Designing a minibinder against a bacterial trypsin-like serine protease

The site on this bacterial trypsin-like serine protease combines an exposed β-strand with flanking hydrophobic and polar side chains. Backbone groups along a strand give up hydrogen bonds to water when they are covered, so a binder has to replace those bonds while fitting its own side chains to the uneven surface on either side. All structures here are computed, and whether each change helps or hurts binding is a prediction that no experiment has checked.

Target sequence: MAAAADDDEIAPQEFGTSNHPFSTARADLFTAATNTQYPYRASGKLFFNDGAGTFVCSASLIKRGVVVTAAHCVSRFGQRRFYTNIRFVPGYRNGVAPFGTWTGVPIVMTSYFAGTDSCSTPGIVCANDVAVIRLTAQAAAFPGTRTGWYGYGFGGYGFTPSRINHITQIGYPVCLDNGQLMERNDSHGFTNLAQVNNTIIGSLMCGGSSGGPWLVNFGIRPALTGTTSGSFAGSNVVVGTTSWGYISTAIKQQGASPFTSTNIVPLLNAACGSPVGPQCL

Starting binder, 64 residues: MIKFGENSFEVVQEPDMDIEEFFELLEEITEYFEDSDDDDDYELVAMSPDEDGLSIAYFKRKEK

Predicted structure:
């Protein structure tokens, strides 16, 4: 029959990685303004400069005024400097900033900044490709007041004892819709111990998706009838951010550094300050 | 300059110090705390820029 499966969907042969089932689709539902609805609107596009060049990533809110992204979106591994002109646009769509454009102070793990991080591939597959951005208030407000924000989980939140989970990935990959529309990818993930405990998913995404959230229980929580939520029942919980993928376009996999008590927690503590500032209330 | 919080402190790169000199200072501070047995043990965890583009280093109190 003419509907036979296309061989292009067969898993790549390099490094023994298997096909990871995934479903990548545009988050925009045509006539619906999905990008302005929670939980989608807490995700956004990130812009930054490296010298004269303008580059893009993705990011999401995890506090009223704190964004999570990838460290490589705000600093080059080991070069002991930050990119400049870092701007977050929650709900970005086709050049429109429905909740404004926000600047802030990036914060990374020292090990990433100095190049001493534990990596299975230096600078690419690392333990701590995680960053937060403490946003600067505008008119004494932060974007999360209008957008809401996600929770965050670490230390295996959302994973089974067999080190598998289910991930909803949000981002703005330049290879899909020219990076102008929010994309959604759903995939099973697993922790790869040989890759510095990075989580691996299947995904159609590419560059530009870096820093986008990997979410457990994404969506609107249903009312329960005759059942319970089970373990890890928090809604919209970020457990990683897009970190790396393959140069080969035949390999439809991406990785994320694990959120741990030794990375996301100290990053948030630095962003929130002591006593806790309004960006974290 | 050094700013203190309840369980943390920050070290700010001085304008006339380059980044390599700053990391040498941070290594000295780290070694001081690694040699200490008291309750004021701290570790270097994070970096950020200040508004002038100089680096800030974040130290947090180690858990006992």
């Amino acid at each position: 029959m003419a509907a036979a499966a296309d061989d292009d969907e067969i898993a790549p042969q390099e490094f023994g990685t298997s096909n990871h089932p995934f479903s990548t689709a545009r988050a925009d539902l045509f006539t619906a303004a999905t990008n302005t609805q929670y939980p989608y609107r807490a995700s956004g596009k990130l812009f930054f400069n490296d010298g004269a060049g303008t580059f893009v990533c993705s990011a999401s809110l995890i506090k009223r005024g704190v964004v999570v992204t990838a460290a490589h979106c705000v600093s080059r591994f080991g070069q002991r400097r930050f990119y400049t002109n870092i701007r977050f646009v929650p709900g970005y769509r086709n050049g429109v900033a429905p909740f404004g454009t926000w600047t802030g102070v990036p914060i990374v793990m020292t090990s990433y900044f100095a190049g001493t991080d534990s990596c299975s591939t230096p600078g690419i597959v690392c333990a701590n490709d995680v960053a937060v951005i403490r946003l600067t208030a505008q008119a004494a407000a932060f974007p999360g007041t209008r957008t809401g924000w996600y929770g965050y989980g670490f230390g295996g939140y959302g994973f089974t004892p067999s080190r598998i989970n289910h991930i909803t990935q949000i981002g703005y990959p330049v290879c899909l819709d020219n990076g102008q529309l929010m994309e959604r990818n759903d995939s099973h993930g697993f922790t790869n111990l040989a890759q510095v405990n990075n989580t691996i998913i299947g995904s159609l995404m590419c560059g530009g998706s870096s820093g986008g959230p990997w979410l457990v229980n994404f969506g609107i929580r249903p009312a329960l009838t005759g059942t319970t939520s089970g373990s890890f029942a928090g809604s919209n919980v970020v457990v990683g951010t897009t970190s790396w993928g393959y140069i080969s376009t035949a390999i439809k996999q991406q990785g994320a550094s694990p959120f741990t008590s030794t990375n996301i927690v100290p990053l948030l503590n630095a962003a929130c300050g002591s006593p806790v500032g309004p960006q974290c209330l | 300059m050094i700013k203190f919080g309840e369980n943390s402190f920050e070290v700010v790169q001085e304008p006339d110090m380059d980044i390599e000199e700053f990391f040498e200072l941070l290594e000295e501070i780290t070694e001081y705390f690694e040699d200490s047995d008291d309750d004021d043990d701290y570790e270097l965890v994070a970096m950020s820029p200040d508004e002038d583009g100089l680096s800030i280093a974040y130290f947090k109190r180690k858990e006992k």

The starting binder lays its third strand against the target. Binder Val45 and Met47 pair backbone to backbone with target Thr110 and Val108, and the backbone of Ala46 also bonds to Thr110. Met47 rests against target Thr110 and Phe113, and Pro49 against Phe82, Val105 and Pro106. From the binder's first helix, Phe23 meets target Arg80, Thr110, Phe113 and Ala114, while Tyr58, on the fourth strand, touches target Ala270. Every mutation is in the binder, and each trial is made from and compared with the best design so far, called the incumbent.

Trial 1. With p.Ala46Met, the design is less likely to bind, by the model. Ala46 sits in the pairing strand with its backbone bonded to target Thr110, whereas the methionine variant cannot be placed on the target with confidence. A plausible inference is that a position so close to the target has room for a methyl group but little more. Ala46 stays.

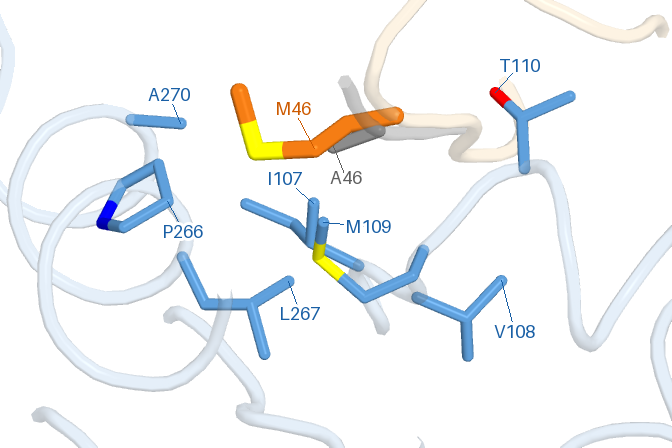
The site of p.Ala46Met, with the old side chain in gray, the new one in orange and target residues, including Val108, Thr110 and Pro266, in blue. Each close-up shows one of several predicted models, with close polar atoms joined by dashes; the discussion ignores those that don't recur across predictions.

Trial 2. Together, p.Asp41Thr, p.Pro49Leu and p.Lys60Glu greatly improve predicted binding. Residue 41 has no lasting target contact in either form. Leu49 keeps proline's contacts with target Phe82 and Pro106, though not Val105. On the fourth strand, Lys60 only grazes target Pro266, whereas Glu60 lies against it and hydrogen-bonds to Asn269, whose amide is a natural donor to a carboxylate. Elsewhere, binder Val45 gains another backbone bond to target Thr110, Ser48 bonds to the backbone of target Pro106, and Ile19 leaves target Arg80. Replacing proline may let the strand settle more regularly, but the credit cannot be divided. All three mutations enter the incumbent.

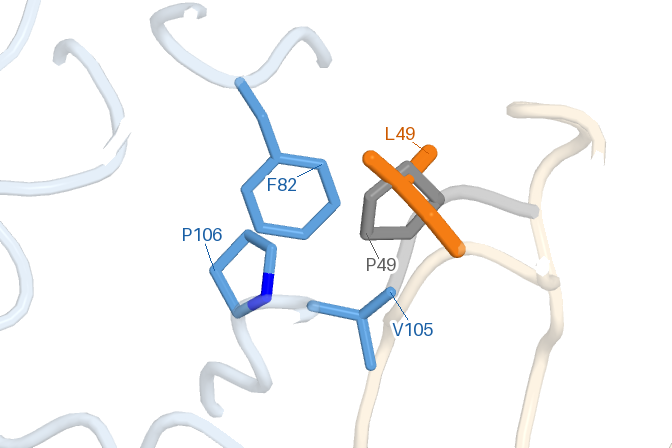
The site of p.Pro49Leu, with target Phe82, Val105 and Pro106.

Trial 3. The mutation p.Asp35Asn is predicted to be tolerated, with no clear gain. Neither side chain makes steady contact with the target from this position in the first helix, which probably explains why removing the charge matters so little. Asp35 is retained.

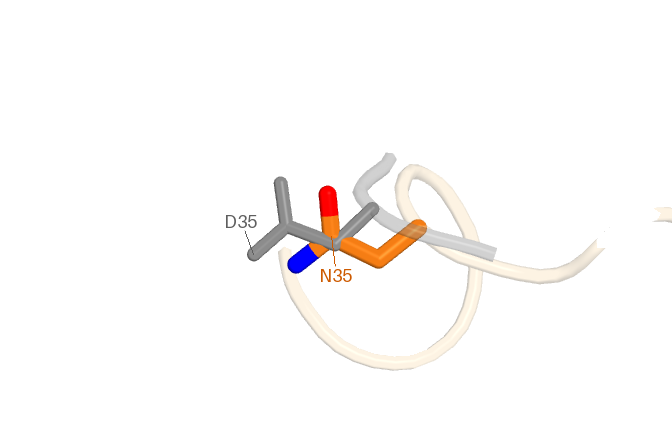
The site of p.Asp35Asn, with no target residue near enough to be drawn.

Trial 4. The mutation p.Tyr58Ile is predicted to be severely damaging. Tyr58 leans on target Ala270, and with isoleucine no reliable pose emerges. Isoleucine is hydrophobic but shorter and branched near the backbone, so it may fail to span the gap that the flat ring fills. Tyr58 stays.

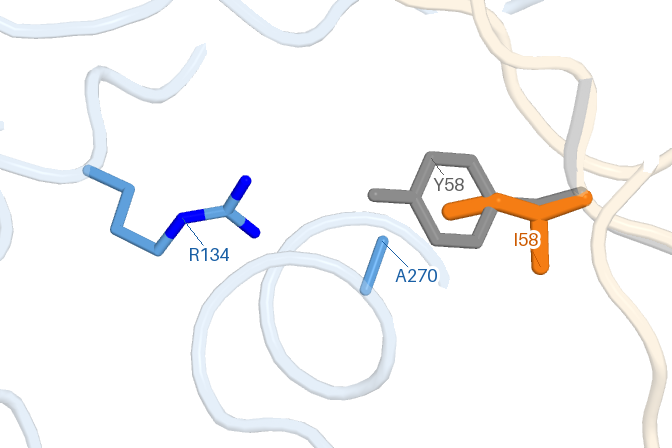
The p.Tyr58Ile variant laid onto the incumbent's pose, with target Arg134 and Ala270.

Trial 5. Predicted binding is improved by p.Ser48Gly. Serine, in the pairing strand, bonds to the backbone of target Pro106 and touches Ile107, while glycine only brushes these residues and Phe82. The gains appear at other binder positions: Leu49 now forms a backbone-to-backbone hydrogen bond with Pro106, and Tyr58 reaches target Ile107. Removing the side chain seems to let the strands pair over a longer stretch, a reminder that a side-chain hydrogen bond can be worth giving up. Gly48 joins the incumbent.

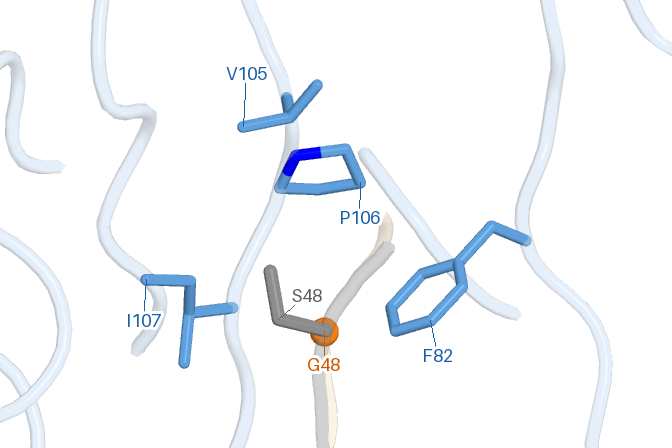
The site of p.Ser48Gly, with target Phe82, Val105, Pro106 and Ile107.

Trial 6. With p.Glu34Asp, predicted binding is essentially unchanged. This helix position holds no contact with the target before or after, and the shorter side chain keeps the same charge. Binder Leu44 picks up a backbone bond to target Thr110, without evident benefit. Glu34 remains.

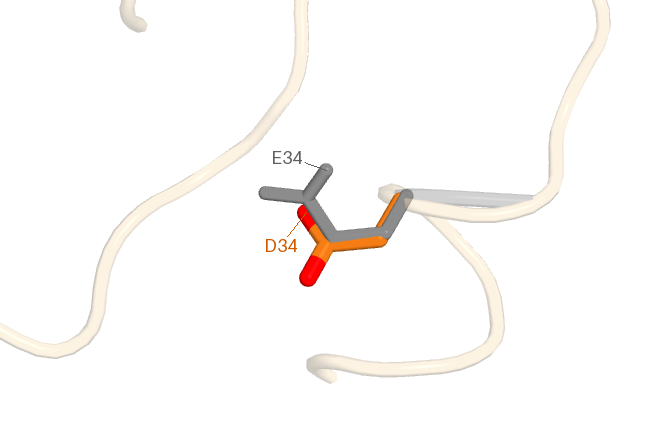
The site of p.Glu34Asp, with no target residue close enough to show.

Trial 7. The mutation p.Phe9Ile is predicted to be advantageous. Residue 9, on the binder's second strand, makes no steady target contact as either amino acid, so the contacts do not explain the gain. Isoleucine favors β-strands and might support the binder's own fold, but that is conjecture. Ile9 is carried forward.

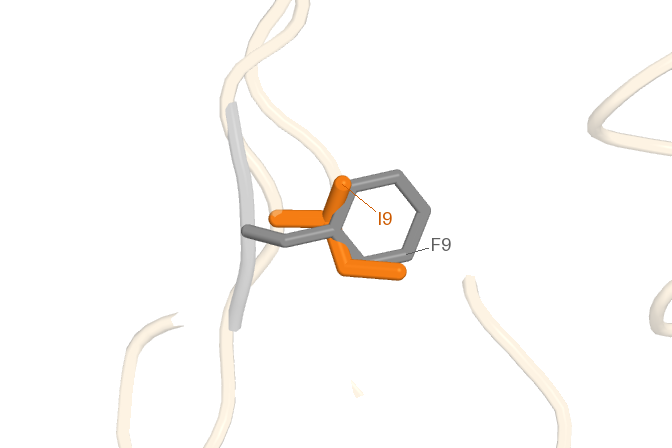
The site of p.Phe9Ile, with no target residue within drawing range.

Trial 8. The model tolerates p.Leu49Arg, leaving predicted binding about where it was. In the incumbent, Leu49 lies against target Phe82, Val105 and Pro106. Arginine keeps Phe82, Pro106 and the backbone pairing, loses Val105, and adds a hydrogen bond to the backbone of target Tyr83. Its flexible hydrocarbon stem can apparently stand in for leucine while the charged tip finds a polar partner. Leu49 stays.

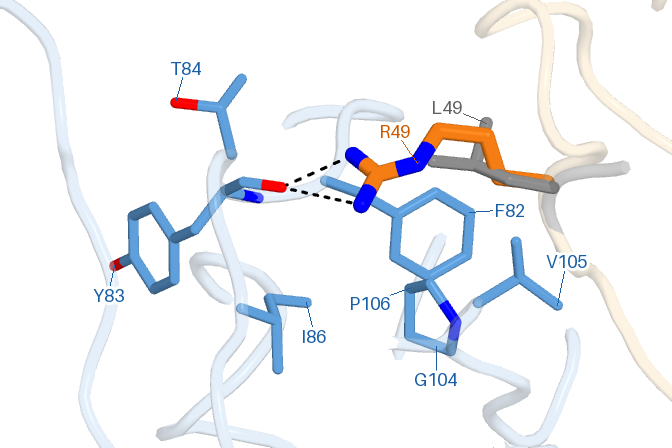
The site of p.Leu49Arg, with target residues including Phe82, Tyr83, Val105 and Pro106.

Trial 9. The mutation p.Leu49Trp is predicted to impair binding sharply. Tryptophan preserves the backbone bond with target Pro106 and the contact with Phe82, but trades packing against Val105 and Pro106 for Thr84. The broad, rigid indole probably cannot settle where leucine and arginine do, so extra hydrophobic area is no help in itself. The incumbent keeps leucine.

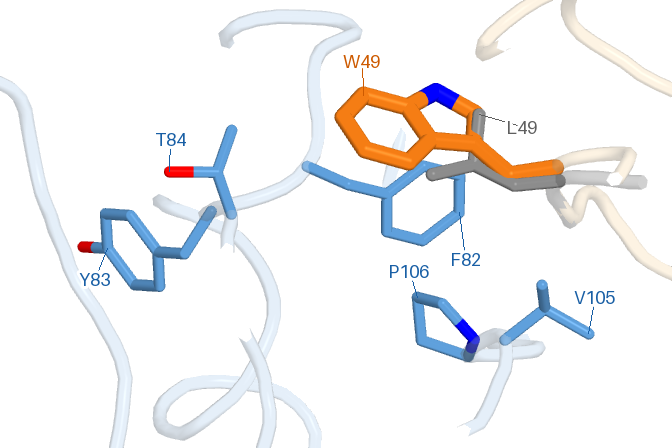
The site of p.Leu49Trp, with target residues including Phe82, Thr84, Val105 and Pro106.

Trial 10. Predicted binding is effectively unchanged by p.Glu6Asp. Both acids only skim target Ser274 from a binder loop, and such a marginal contact seems indifferent to side-chain length. Glu6 is kept.

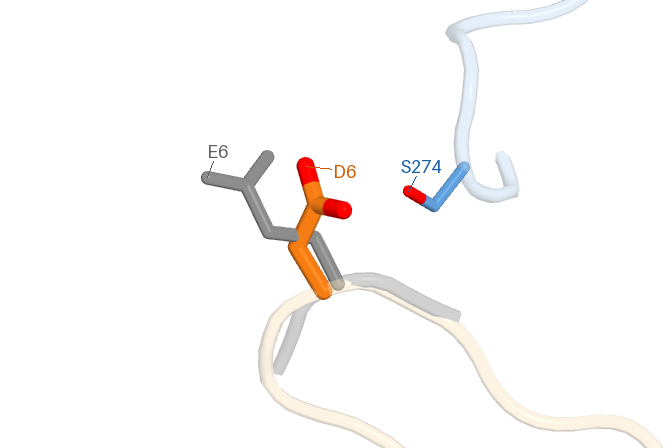
The site of p.Glu6Asp, with target Ser274.

Trial 11. Combining p.Met17Glu, p.Val45Glu and p.Leu49Pro makes the design far less likely to bind, by the model. Loop residue 17 has no steady target contact either way. Glu45 keeps valine's backbone bonds to target Thr110 and its contact with Pro266, but puts a charge beside that nonpolar ring. Pro49 still touches target Phe82, Val105 and Pro106, yet lacks the amide hydrogen needed for the backbone bond to Pro106, which disappears. Binder Glu60 gains packing against target Asn269. The lost bond and the charge at 45 are both reasonable suspects, but no mutation is isolated, and none is kept.

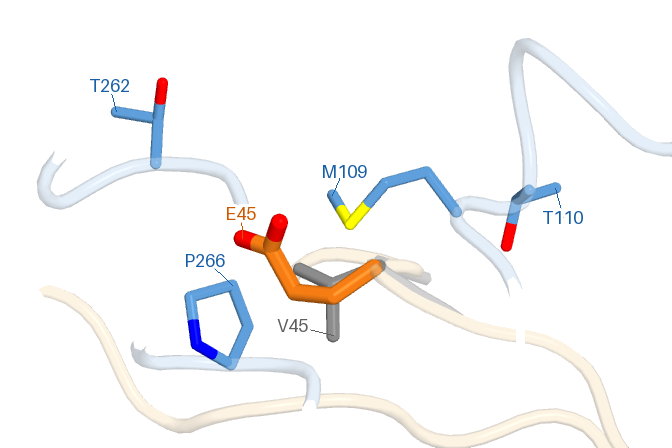
The site of p.Val45Glu, with target Met109, Thr110, Thr262 and Pro266.

Trial 12. The mutation p.Phe23Trp is predicted to be tolerated, without advantage. From the first helix, either ring rests on target Arg80, Phe113 and Ala114. This patch appears to have room for the larger aromatic but offers it no new partner. Phe23 stays.

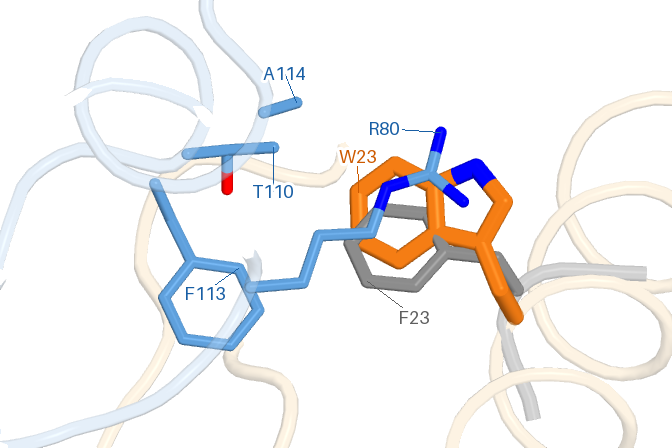
The site of p.Phe23Trp, with target Arg80, Thr110, Phe113 and Ala114.

Trial 13. Predicted binding is greatly reduced by the combination of p.Ala46Asn, p.Asp50Met and p.Tyr58Trp. In the incumbent, the Ala46 backbone bonds to target Thr110, Asp50 grazes Val105, and Tyr58 covers Ile107 and Ala270. The variant has no trustworthy pose from which to read new contacts. Crowding at 46 would agree with trial 1, although either of the other mutations could contribute. All three are dropped.

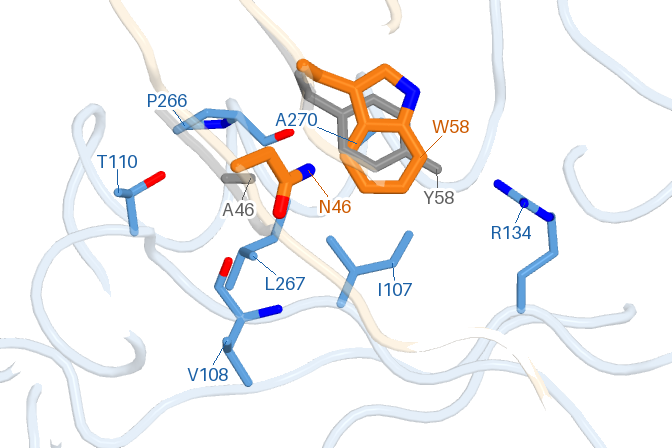
The variant with p.Ala46Asn and p.Tyr58Trp laid onto the incumbent's pose, with target residues including Ile107, Thr110, Pro266 and Ala270.

Trial 14. On its own, p.Ala46Gln is predicted to be strongly damaging. Glutamine keeps the backbone bond to target Thr110, and it both touches Pro266 and bonds to that residue's backbone. Meanwhile binder Glu60 loses its contact with Pro266 and its bond to target Asn269. The longer side chain appears to win its contacts at a neighbor's expense, again suggesting scarce room. Ala46 is retained.

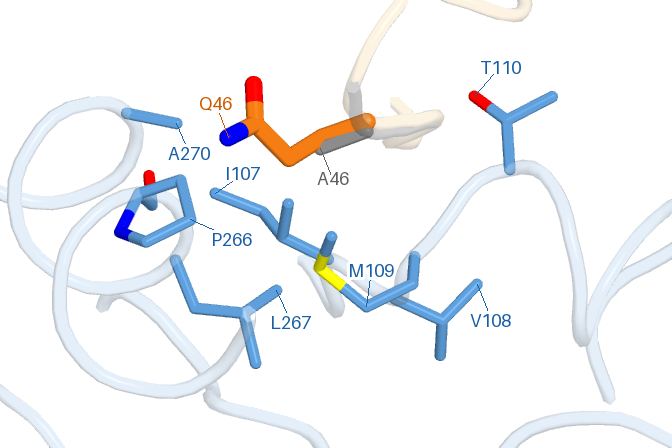
The site of p.Ala46Gln, with target residues including Thr110, Pro266, Leu267 and Ala270.

Trial 15. The set p.Asp50Asn, p.Glu51Tyr and p.Glu60Gln leaves predicted binding roughly unchanged. Asn50 grazes target Val105, as aspartate does, and also Arg134. In the adjoining loop, Glu51 hardly reaches target Val105 and Thr136, whereas Tyr51 lies against both, along with Arg134 and Leu135, and hydrogen-bonds to Arg134 and the Leu135 backbone. Gln60 stays on target Pro266 but bonds to its backbone instead of to Asn269. Gains and losses may cancel, or the new contacts may be worth little. The incumbent stands.

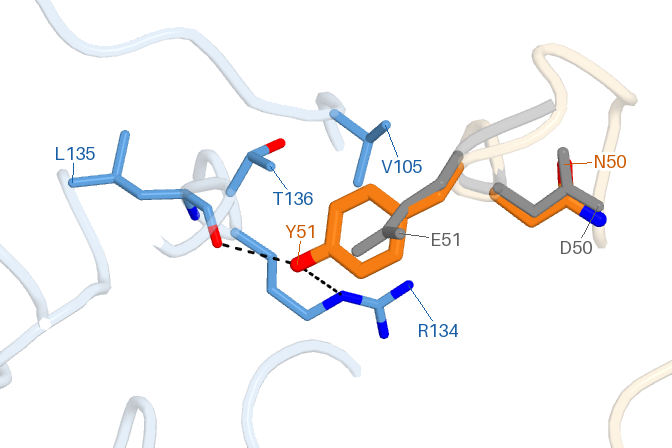
The sites of p.Glu51Tyr and p.Asp50Asn, with target Val105, Arg134, Leu135 and Thr136.

Trial 16. With p.Ala46Pro, the design is much less likely to bind, by the model. Alanine's backbone bonds to target Thr110, while the proline variant yields no dependable placement. Proline adds bulk, removes the amide hydrogen and constrains the backbone, any of which could upset this closely fitted strand. Ala46 stays.

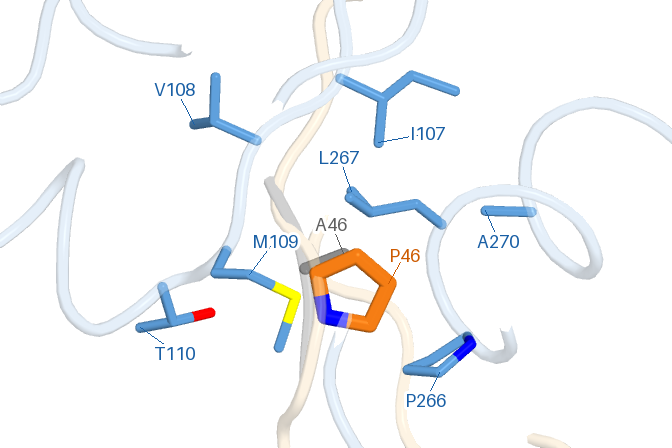
The site of p.Ala46Pro, with target residues including Val108, Met109, Thr110 and Pro266.

The best design overall is the incumbent established in trial 7, carrying p.Phe9Ile, p.Asp41Thr, p.Ser48Gly, p.Pro49Leu and p.Lys60Glu. Its interface is modelled with confidence, and its predicted binding is far better than that of the starting design.

Final binder: MIKFGENSIEVVQEPDMDIEEFFELLEEITEYFEDSDDDDTYELVAMGLDEDGLSIAYFERKEK

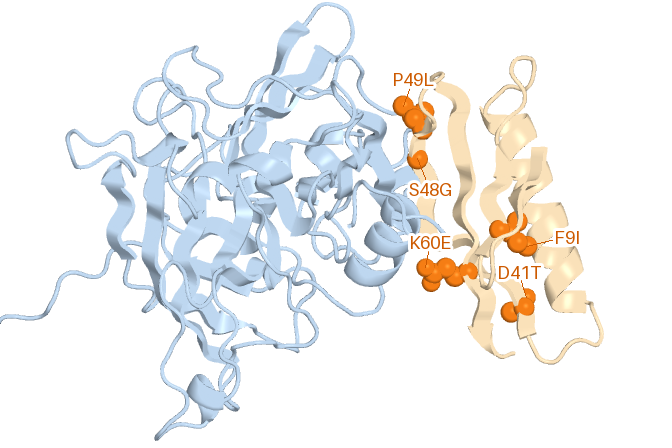
The whole final complex, with the target in pale blue, the binder in pale orange and side chains that differ from the start as orange spheres.

The predictions favor a binder whose strand pairs closely with the target, through backbone bonds from Val45, Met47 and Leu49 to target Thr110, Val108 and Pro106. They favor small residues between these, alanine at 46 and glycine at 48. Position 49 suits a side chain that can fit against target Phe82 and Pro106, with leucine and arginine faring alike. Around the strand, the favored design puts an aromatic at 23 against target Arg80, Phe113 and Ala114, tyrosine at 58 over Ile107 and Ala270, and glutamate at 60 beside Pro266 and Asn269, though the value of that glutamate is never isolated. Isoleucine at 9 is also favored, for reasons the interface does not show.

The predictions argue against larger residues or proline at 46, tryptophan at 49 and isoleucine at 58. Proline at 49 and glutamate at 45 are suspect only as part of a combination. Added side-chain contacts do not reliably improve predicted binding here, so a new one should be weighed against what it might cost the backbone pairing and its neighbors.